Our target is the pleckstrin homology (PH) domain of human pleckstrin homology domain-containing family A member 1.

Here is its sequence: AVIKAGYCVKQGAVMKNWKRRYFQLDENTIGYFKSELEKEPLRVIPLKEVHKVQECKQSDIMMRDNLFEIVTTSRTFYVQADSPEEMHSWIKAVSGAIV

The site spans several strands and loops. One target loop presents Ala13, Val14 and Met15, all nonpolar. Much of the rest is positively charged, including Lys10, Lys19, Arg21, Lys34 and Arg43, with Tyr32 and Leu42 also part of the site.

We start from this minibinder of 92 residues: DRKLTKEEEEHLEEVEEFKQDFEKNEDYLKKNKNKKTLKILKQKLKNQKFGYRFLKKQPASKHSKYQKAMKEIKKQKKRTKKLIKEAEKKLQ

Backbone model:
């Protein structure tokens, strides 16, 4: 069952450009799709591989507000929410699911 | 060539999306040589350089699709460097 879903903007791993993705959190995974209409996810990350989710301390250096990071075994994902409220909602939802 | 993972396929999608955005804006950048567009071009070059190095370090770096993407980034870098040179010449 989906705990939380919605659009965020994430930094690409290769070209470092910022791209809109549809994120989806359930009790076992967090992932993202190219859009809400897509049936196949671009990425699915087992929550067991997620170490922490926190507000990004370097947000002023990246010149982006409402920035949070998802720290995983493979990499850190930098994600921008639409508002401070939505950012904190994502952090709370993912942090609650990884316990 | 082995089958690429979903993550590796996303890497290739990033390169293609960057290419499409660059081509969409290339004519504007060529025709509008000013300090703002020069800054944009220099940032695009930084991204292209990073992207090439990133793909070269990946386990799939020898995969034909990765090699094609790396070649495309090199081609884009050459075009970006030319536009930077032309903009710098005009501004001086």
């Amino acid at each position: 069952a989906v705990i939380k879903a919605g659009y965020c903007v994430k930094q690409g791993a290769v070209m470092k450009n910022w791209k809109r993705r549809y994120f989806q959190l359930d009790e076992n995974t967090i992932g993202y799709f190219k859009s809400e209409l897509e049936k196949e996810p671009l990425r699915v990350i087992p929550l067991k591989e997620v170490h922490k989710v926190q507000e990004c301390k370097q947000s002023d250096i990246m010149m982006r507000d409402n920035l949070f990071e998802i720290v995983t075994t493979s990499r850190t994902f930098y994600v921008q929410a639409d508002s401070p409220e939505e950012m904190h909602s994502w952090i709370k939802a993912v942090s609650g699911a990884i316990v | 060539d082995r089958k690429l993972t979903k993550e590796e396929e996303e890497h290739l999608e990033e390169v293609e999306e960057f290419k499409q955005d660059f081509e969409k804006n290339e004519d504007y950048l060529k025709k509008n040589k000013n300090k703002k567009t020069l800054k944009i071009l220099k940032q695009k070059l930084k991204n292209q350089k990073f992207g090439y190095r990133f793909l070269k370090k990946q386990p799939a770096s020898k995969h034909s699709k990765y090699q094609k993407a790396m070649k495309e980034i090199k081609k884009q870098k050459k075009r970006t460097k030319k536009l930077i040179k032309e903009a710098e010449k005009k501004l001086q």

Its first helix supplies most of the contacts, many through glutamates, while its second and third helices meet the nonpolar loop. Each design is compared with the reference, meaning the best design so far. Every structure and binding effect we discuss is computed, and none is measured.

## Lys6 to Ala

We begin in the binder's first helix, replacing Lys6, which forms a salt bridge with the target's Glu40, with alanine. By the prediction, this probably makes no difference to binding. Alanine finds no lasting contact, so the salt bridge seems dispensable. The starting design remains our reference.

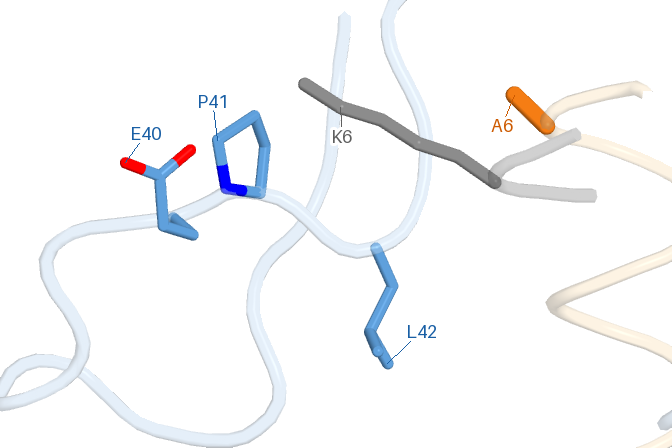
Lys6 to Ala, with the old side chain in gray, the new one in orange, and target Glu40, Pro41 and Leu42 in blue. Dashes in these pictures mark polar contacts in a single prediction; some don't hold up in repeat predictions, and the text doesn't count them.

## Glu14 to Asp

Further along that helix, Glu14 becomes aspartate. The glutamate lies against the target's Gly12, Ala13, Val14 and Lys19, and hydrogen bonds to the loop backbone from Ala13 through Met15. Relative to the reference, the predicted interaction is stronger, and we carry Asp14 forward.

Aspartate still touches Gly12 and Val14, keeps the backbone bonds to Ala13 and Val14, and forms a salt bridge with Lys19. It offers the same charge on a side chain one carbon shorter, which may fit better between helix and loop.

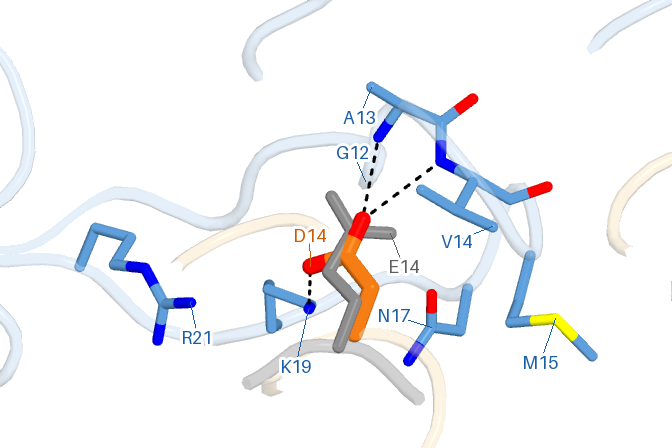
Glu14 to Asp, beside target Gly12 through Met15 and Lys19.

## Phe18 to Leu

Next, Phe18 in the first helix becomes leucine. In our new reference, its ring rests on the target's Met15 and Asn17. If this replacement is tested, it is expected to come out far behind. No reliable bound arrangement emerges, so we can only infer that leucine, though hydrophobic, cannot stand in for the broad aromatic face.

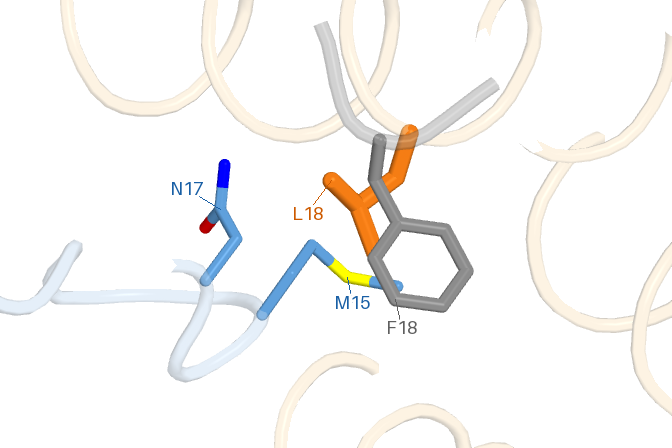
Phe18 to Leu, beside target Met15 and Asn17.

## His11 to Met

Now we put methionine in place of His11, a first-helix residue touching the target's Val14. In the model, this probably leaves binding unchanged. Methionine touches the same valine, suggesting that either side chain supplies adequate surface. We keep the histidine.

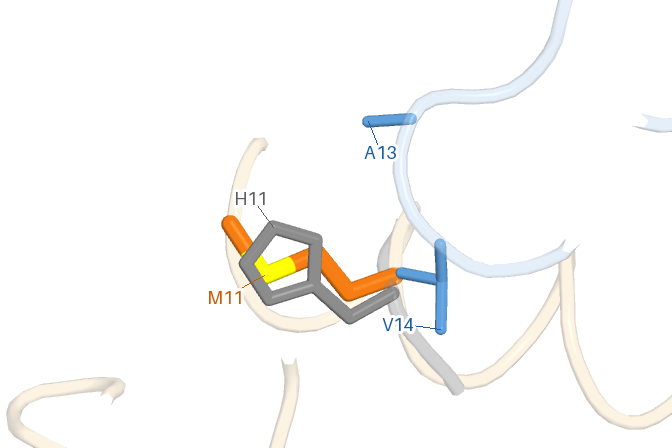
His11 to Met, beside target Ala13 and Val14.

## Leu55 to Trp

Over on the second helix, Leu55 also touches the target's Val14, and here it becomes tryptophan. Relative to the reference, the computed interaction is far weaker.

Tryptophan still meets Val14, but the binder's Asp14 trades its backbone bond to target Ala13 for one to Met15. The bulky ring may shift how the loop sits, although these modest contact changes do not explain so large a loss.

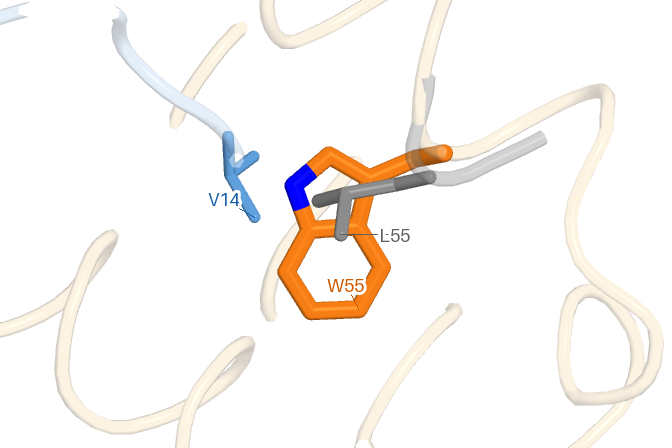
Leu55 to Trp, beside target Val14.

## Lys6 to Ser

We return to Lys6, the salt-bridge partner of the target's Glu40, and try serine. If tested, this design is predicted to finish level with the reference. The small polar side chain makes no persistent contact, again suggesting that the charge pair contributes little. The reference stands.

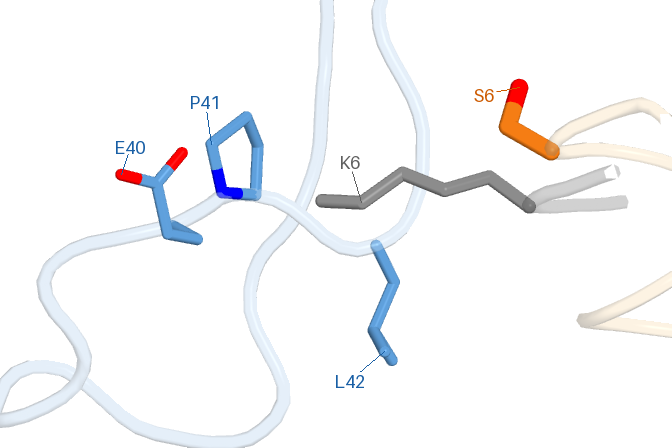
Lys6 to Ser, with target Glu40, Pro41 and Leu42.

## Phe50 to His

In the second helix, Phe50 lies against the target's Lys16, and we replace it with histidine. The calculation says this probably has no effect on binding, so phenylalanine stays.

Histidine keeps the Lys16 contact and hydrogen bonds to the backbone of target Val14, while the binder's Phe54 picks up target Ala13. Why no gain? Perhaps the new bond only repays the cost of taking polar groups out of water.

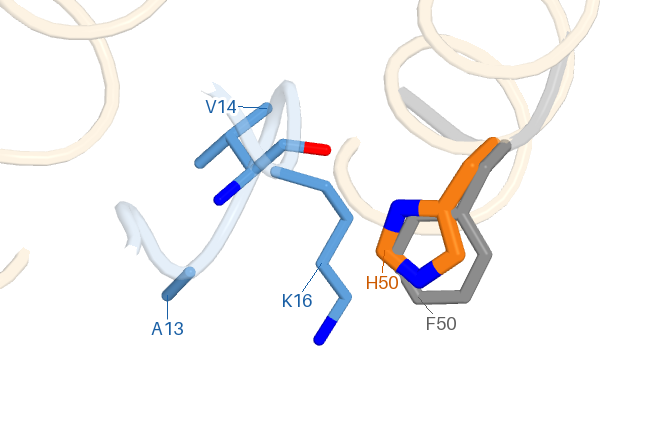
Phe50 to His, with target Ala13, Val14 and Lys16.

## Lys6 to Ile

This design exchanges Lys6, paired with the target's Glu40, for a branched, nonpolar isoleucine. Relative to the reference, the modelled interaction is neither stronger nor weaker. Isoleucine settles against target Leu42, and the binder's Gln48 reaches target Met15, but these contacts apparently add little. We do not keep the replacement.

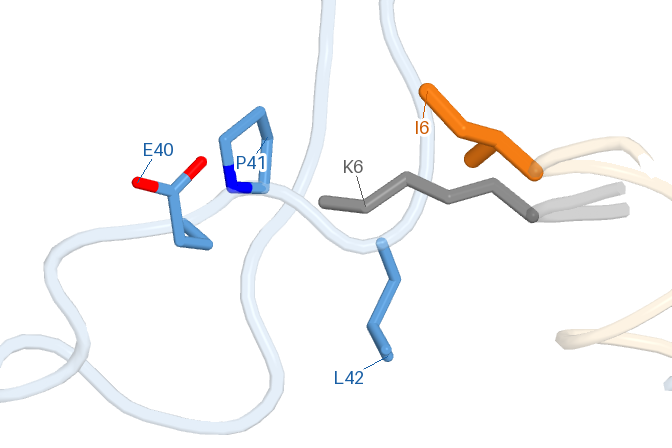
Lys6 to Ile, with target Glu40, Pro41 and Leu42.

## Asn47 to Asp

Asn47, in the second helix, hydrogen bonds to the backbone of the target's Met15. We make it aspartate. If this is tested, we expect it to come out behind the reference.

Aspartate only grazes Met15, and the binder's Val15 and Ile73 lose their contacts with that methionine too. Asparagine's amide can donate a hydrogen bond, whereas a charged carboxylate cannot, so the replacement may remove a bond that positions the loop.

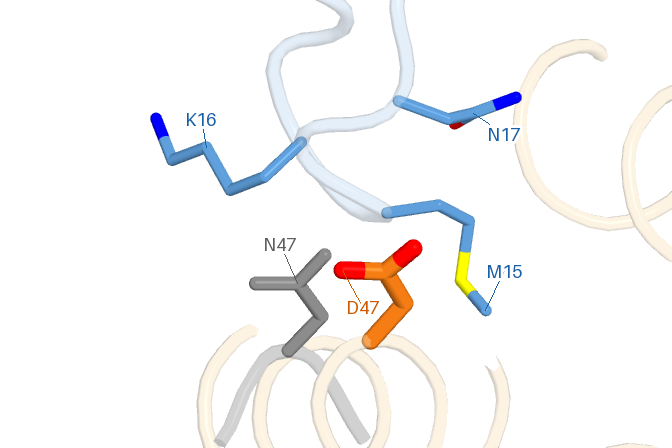
Asn47 to Asp, beside target Met15, Lys16 and Asn17.

## Gly51 to Leu

One helical turn along, Gly51 just brushes the target's Val14 and Met15, and we give it a leucine side chain. According to the prediction, this probably impairs binding severely. The model cannot place the binder with any certainty. A likely reading is that glycine leaves room for the loop, and leucine takes that room away.

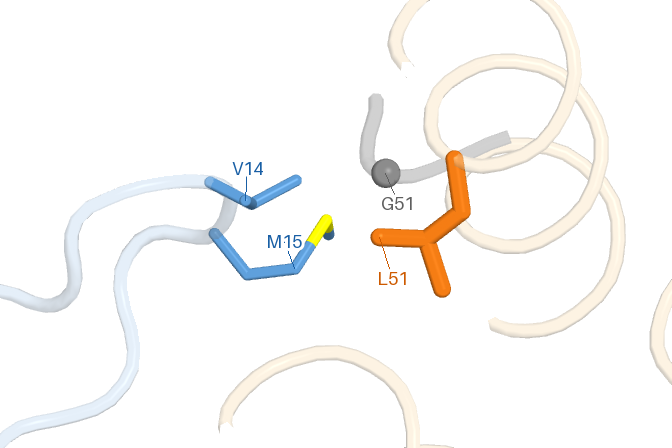
Gly51 to Leu, beside target Val14 and Met15.

## Ile73 to Trp

On the third helix, Ile73 contacts the target's Met15, and it now becomes tryptophan. Relative to the reference, this makes the predicted interaction much weaker. We have no dependable complex to inspect, but the large ring plausibly crowds the methionine or disturbs the binder's own helices.

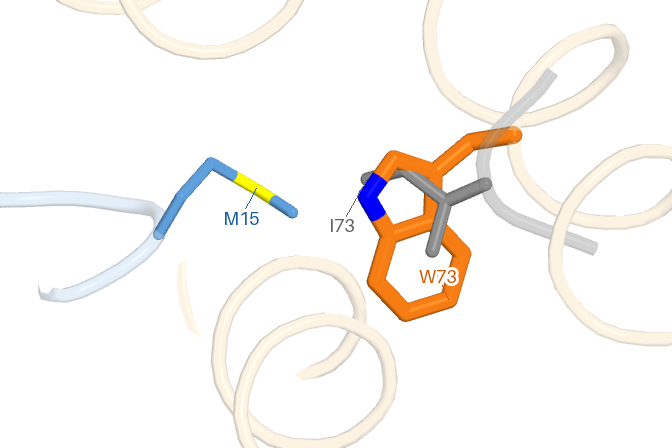
Ile73 to Trp, beside target Met15.

## Phe54 to Leu

Back on the second helix, we replace Phe54, which rests against the target's Val14, with leucine. In a test, the prediction is that it would trail the reference. Leucine still touches Val14, so the contacts alone do not explain the loss. The smaller side chain may cover the valine less completely.

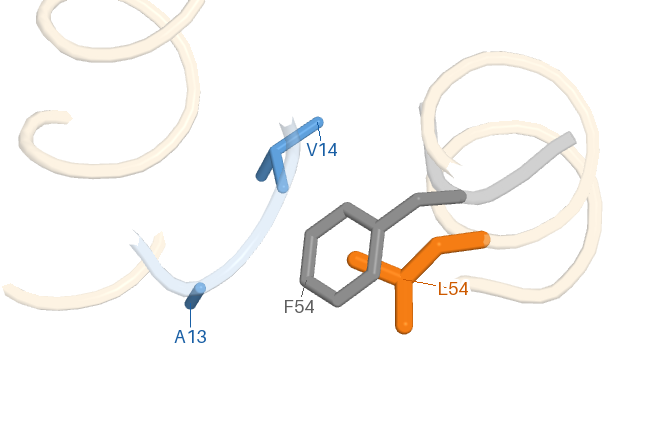
Phe54 to Leu, beside target Ala13 and Val14.

## Glu13 to Leu

Glu13, in the first helix, lies along the target's Lys34 and forms a salt bridge with it. Here it becomes leucine. As computed, this probably improves binding, and the design with both Leu13 and Asp14 becomes our reference.

Leucine sits against target Leu42. Meanwhile, the binder's Asp14 and Gln48 gain contact with target Met15, and Asp14 also bonds to its backbone. A hydrophobic contact may be worth more here than the charge pair, and it may also help seat the loop.

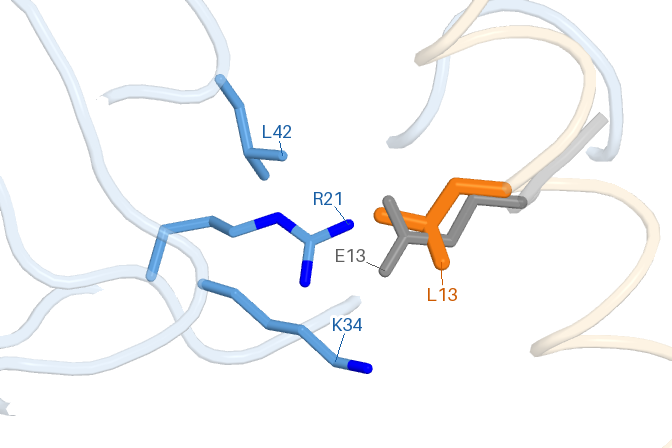
Glu13 to Leu, with target Arg21, Lys34 and Leu42.

## Gly51 to Trp

From this reference we revisit Gly51, in glancing contact with the target's Val14 and Met15, and try tryptophan. The interaction is predicted to be far weaker. As with leucine, no convincing bound structure appears, which fits the idea that the loop leaves no space for a large side chain here.

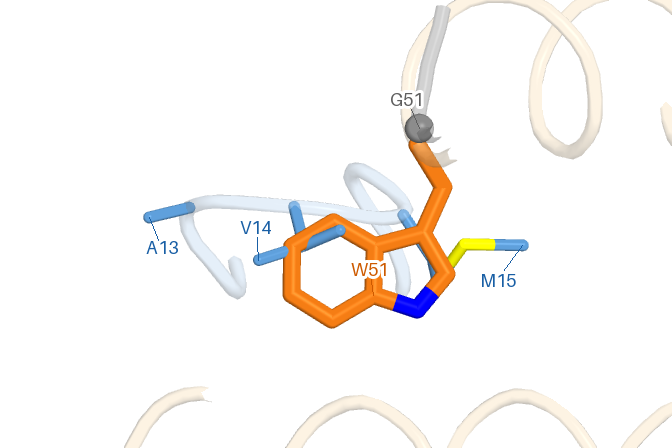
Gly51 to Trp, overlaid on the earlier design's pose, with target Ala13, Val14 and Met15.

## Glu10 to Gln

Now Glu10, in the first helix, becomes glutamine. The glutamate forms salt bridges with the target's Lys10 and Arg43, and both touches and hydrogen bonds to Tyr32. If tested, this design is expected to fall far behind the reference.

Glutamine loses those partners and merely skims target Leu42. Elsewhere, the binder's Glu17 comes away from target Lys19, while its Asn47 loses the backbone bond to target Met15 and its Gln48 loses touch with that residue. Since glutamine is nearly the same size, the negative charge is probably what anchors this part of the helix.

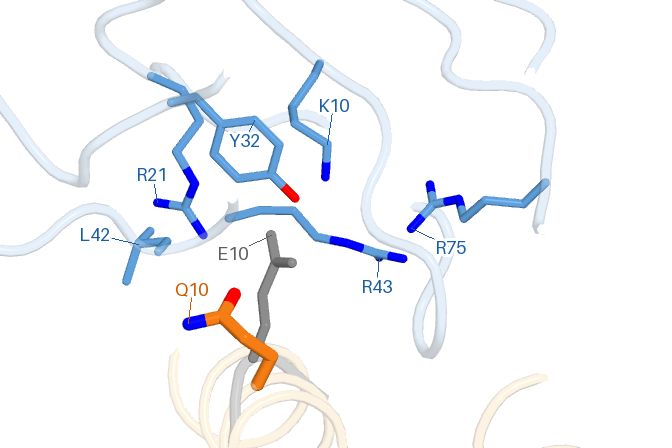
Glu10 to Gln, with target Lys10, Tyr32, Leu42 and Arg43.

## Asp14 to Trp

Next we put tryptophan in place of Asp14, which nestles against the target's Gly12, Val14 and Met15 and bonds to the loop backbone. The model indicates that this probably does great harm to binding. It yields no trustworthy placement of the binder. Tryptophan lacks the carboxylate that accepts backbone hydrogen bonds, and is presumably too large for a position where even glutamate fares worse than aspartate.

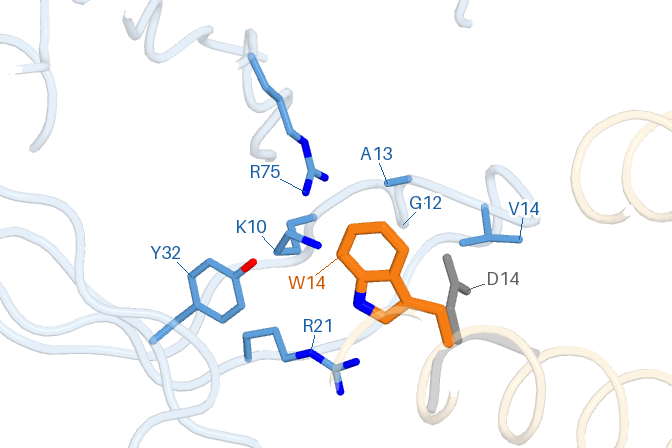
Asp14 to Trp, overlaid on the earlier design's pose, with target Gly12, Ala13, Val14 and Arg21.

## Lys6 to Ala in the current reference

In our present reference, Lys6 hydrogen bonds to the backbone of the target's Pro41, and we again replace it with alanine. The predicted interaction is neither stronger nor weaker. Alanine has only a faint contact with target Leu42 and Arg43, so the backbone bond seems as dispensable as the earlier salt bridge. Lysine stays.

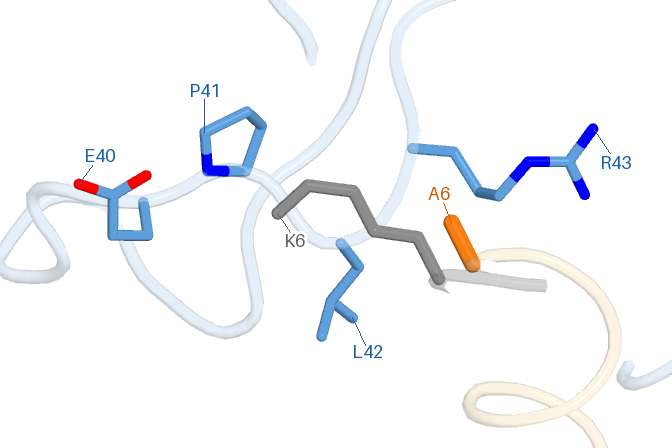
Lys6 to Ala, with target Glu40 through Arg43.

## What the target asks of a binder

The best design overall combines Glu14 to Asp with Glu13 to Leu. It is predicted to bind far better than the start, and its interface is modelled with confidence.

Here is its sequence: DRKLTKEEEEHLLDVEEFKQDFEKNEDYLKKNKNKKTLKILKQKLKNQKFGYRFLKKQPASKHSKYQKAMKEIKKQKKRTKKLIKEAEKKLQ

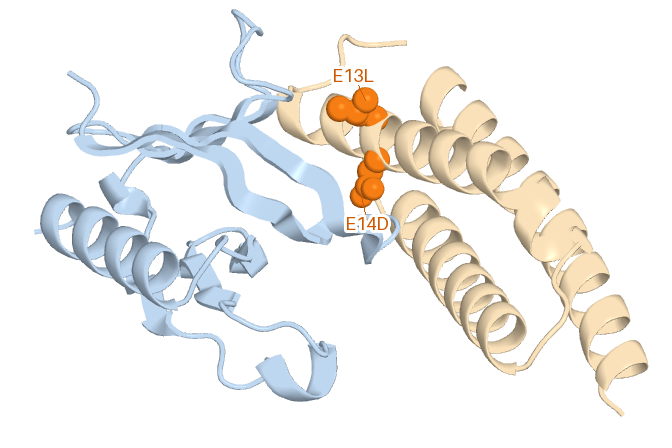
The whole final complex, with the target in pale blue, the binder in pale orange, and binder Leu13 and Asp14 as orange spheres.

So what do the predictions favor? On the binder's first helix, they favor well-placed acids: glutamate at position 10, facing target Lys10, Tyr32 and Arg43, and a short aspartate at 14, against the loop backbone. Yet a salt bridge is not always the best choice. Position 13 does better with leucine against target Leu42, and position 6 is indifferent to every replacement tried.

Around the target's Val14 and Met15, they favor a closely fitted, largely nonpolar surround. On the binder, that means aromatic rings at 18 and 54, medium-sized aliphatic side chains at 55 and 73, a neutral amide at 47 to bond with the backbone, and glycine at 51. There is some freedom at 11, which accepts methionine, and at 50, which accepts histidine.

The changes they warn against are neutralizing position 10, putting an acid at 47, trimming the rings at 18 or 54 to leucine, and adding bulk at 14, 51, 55 or 73.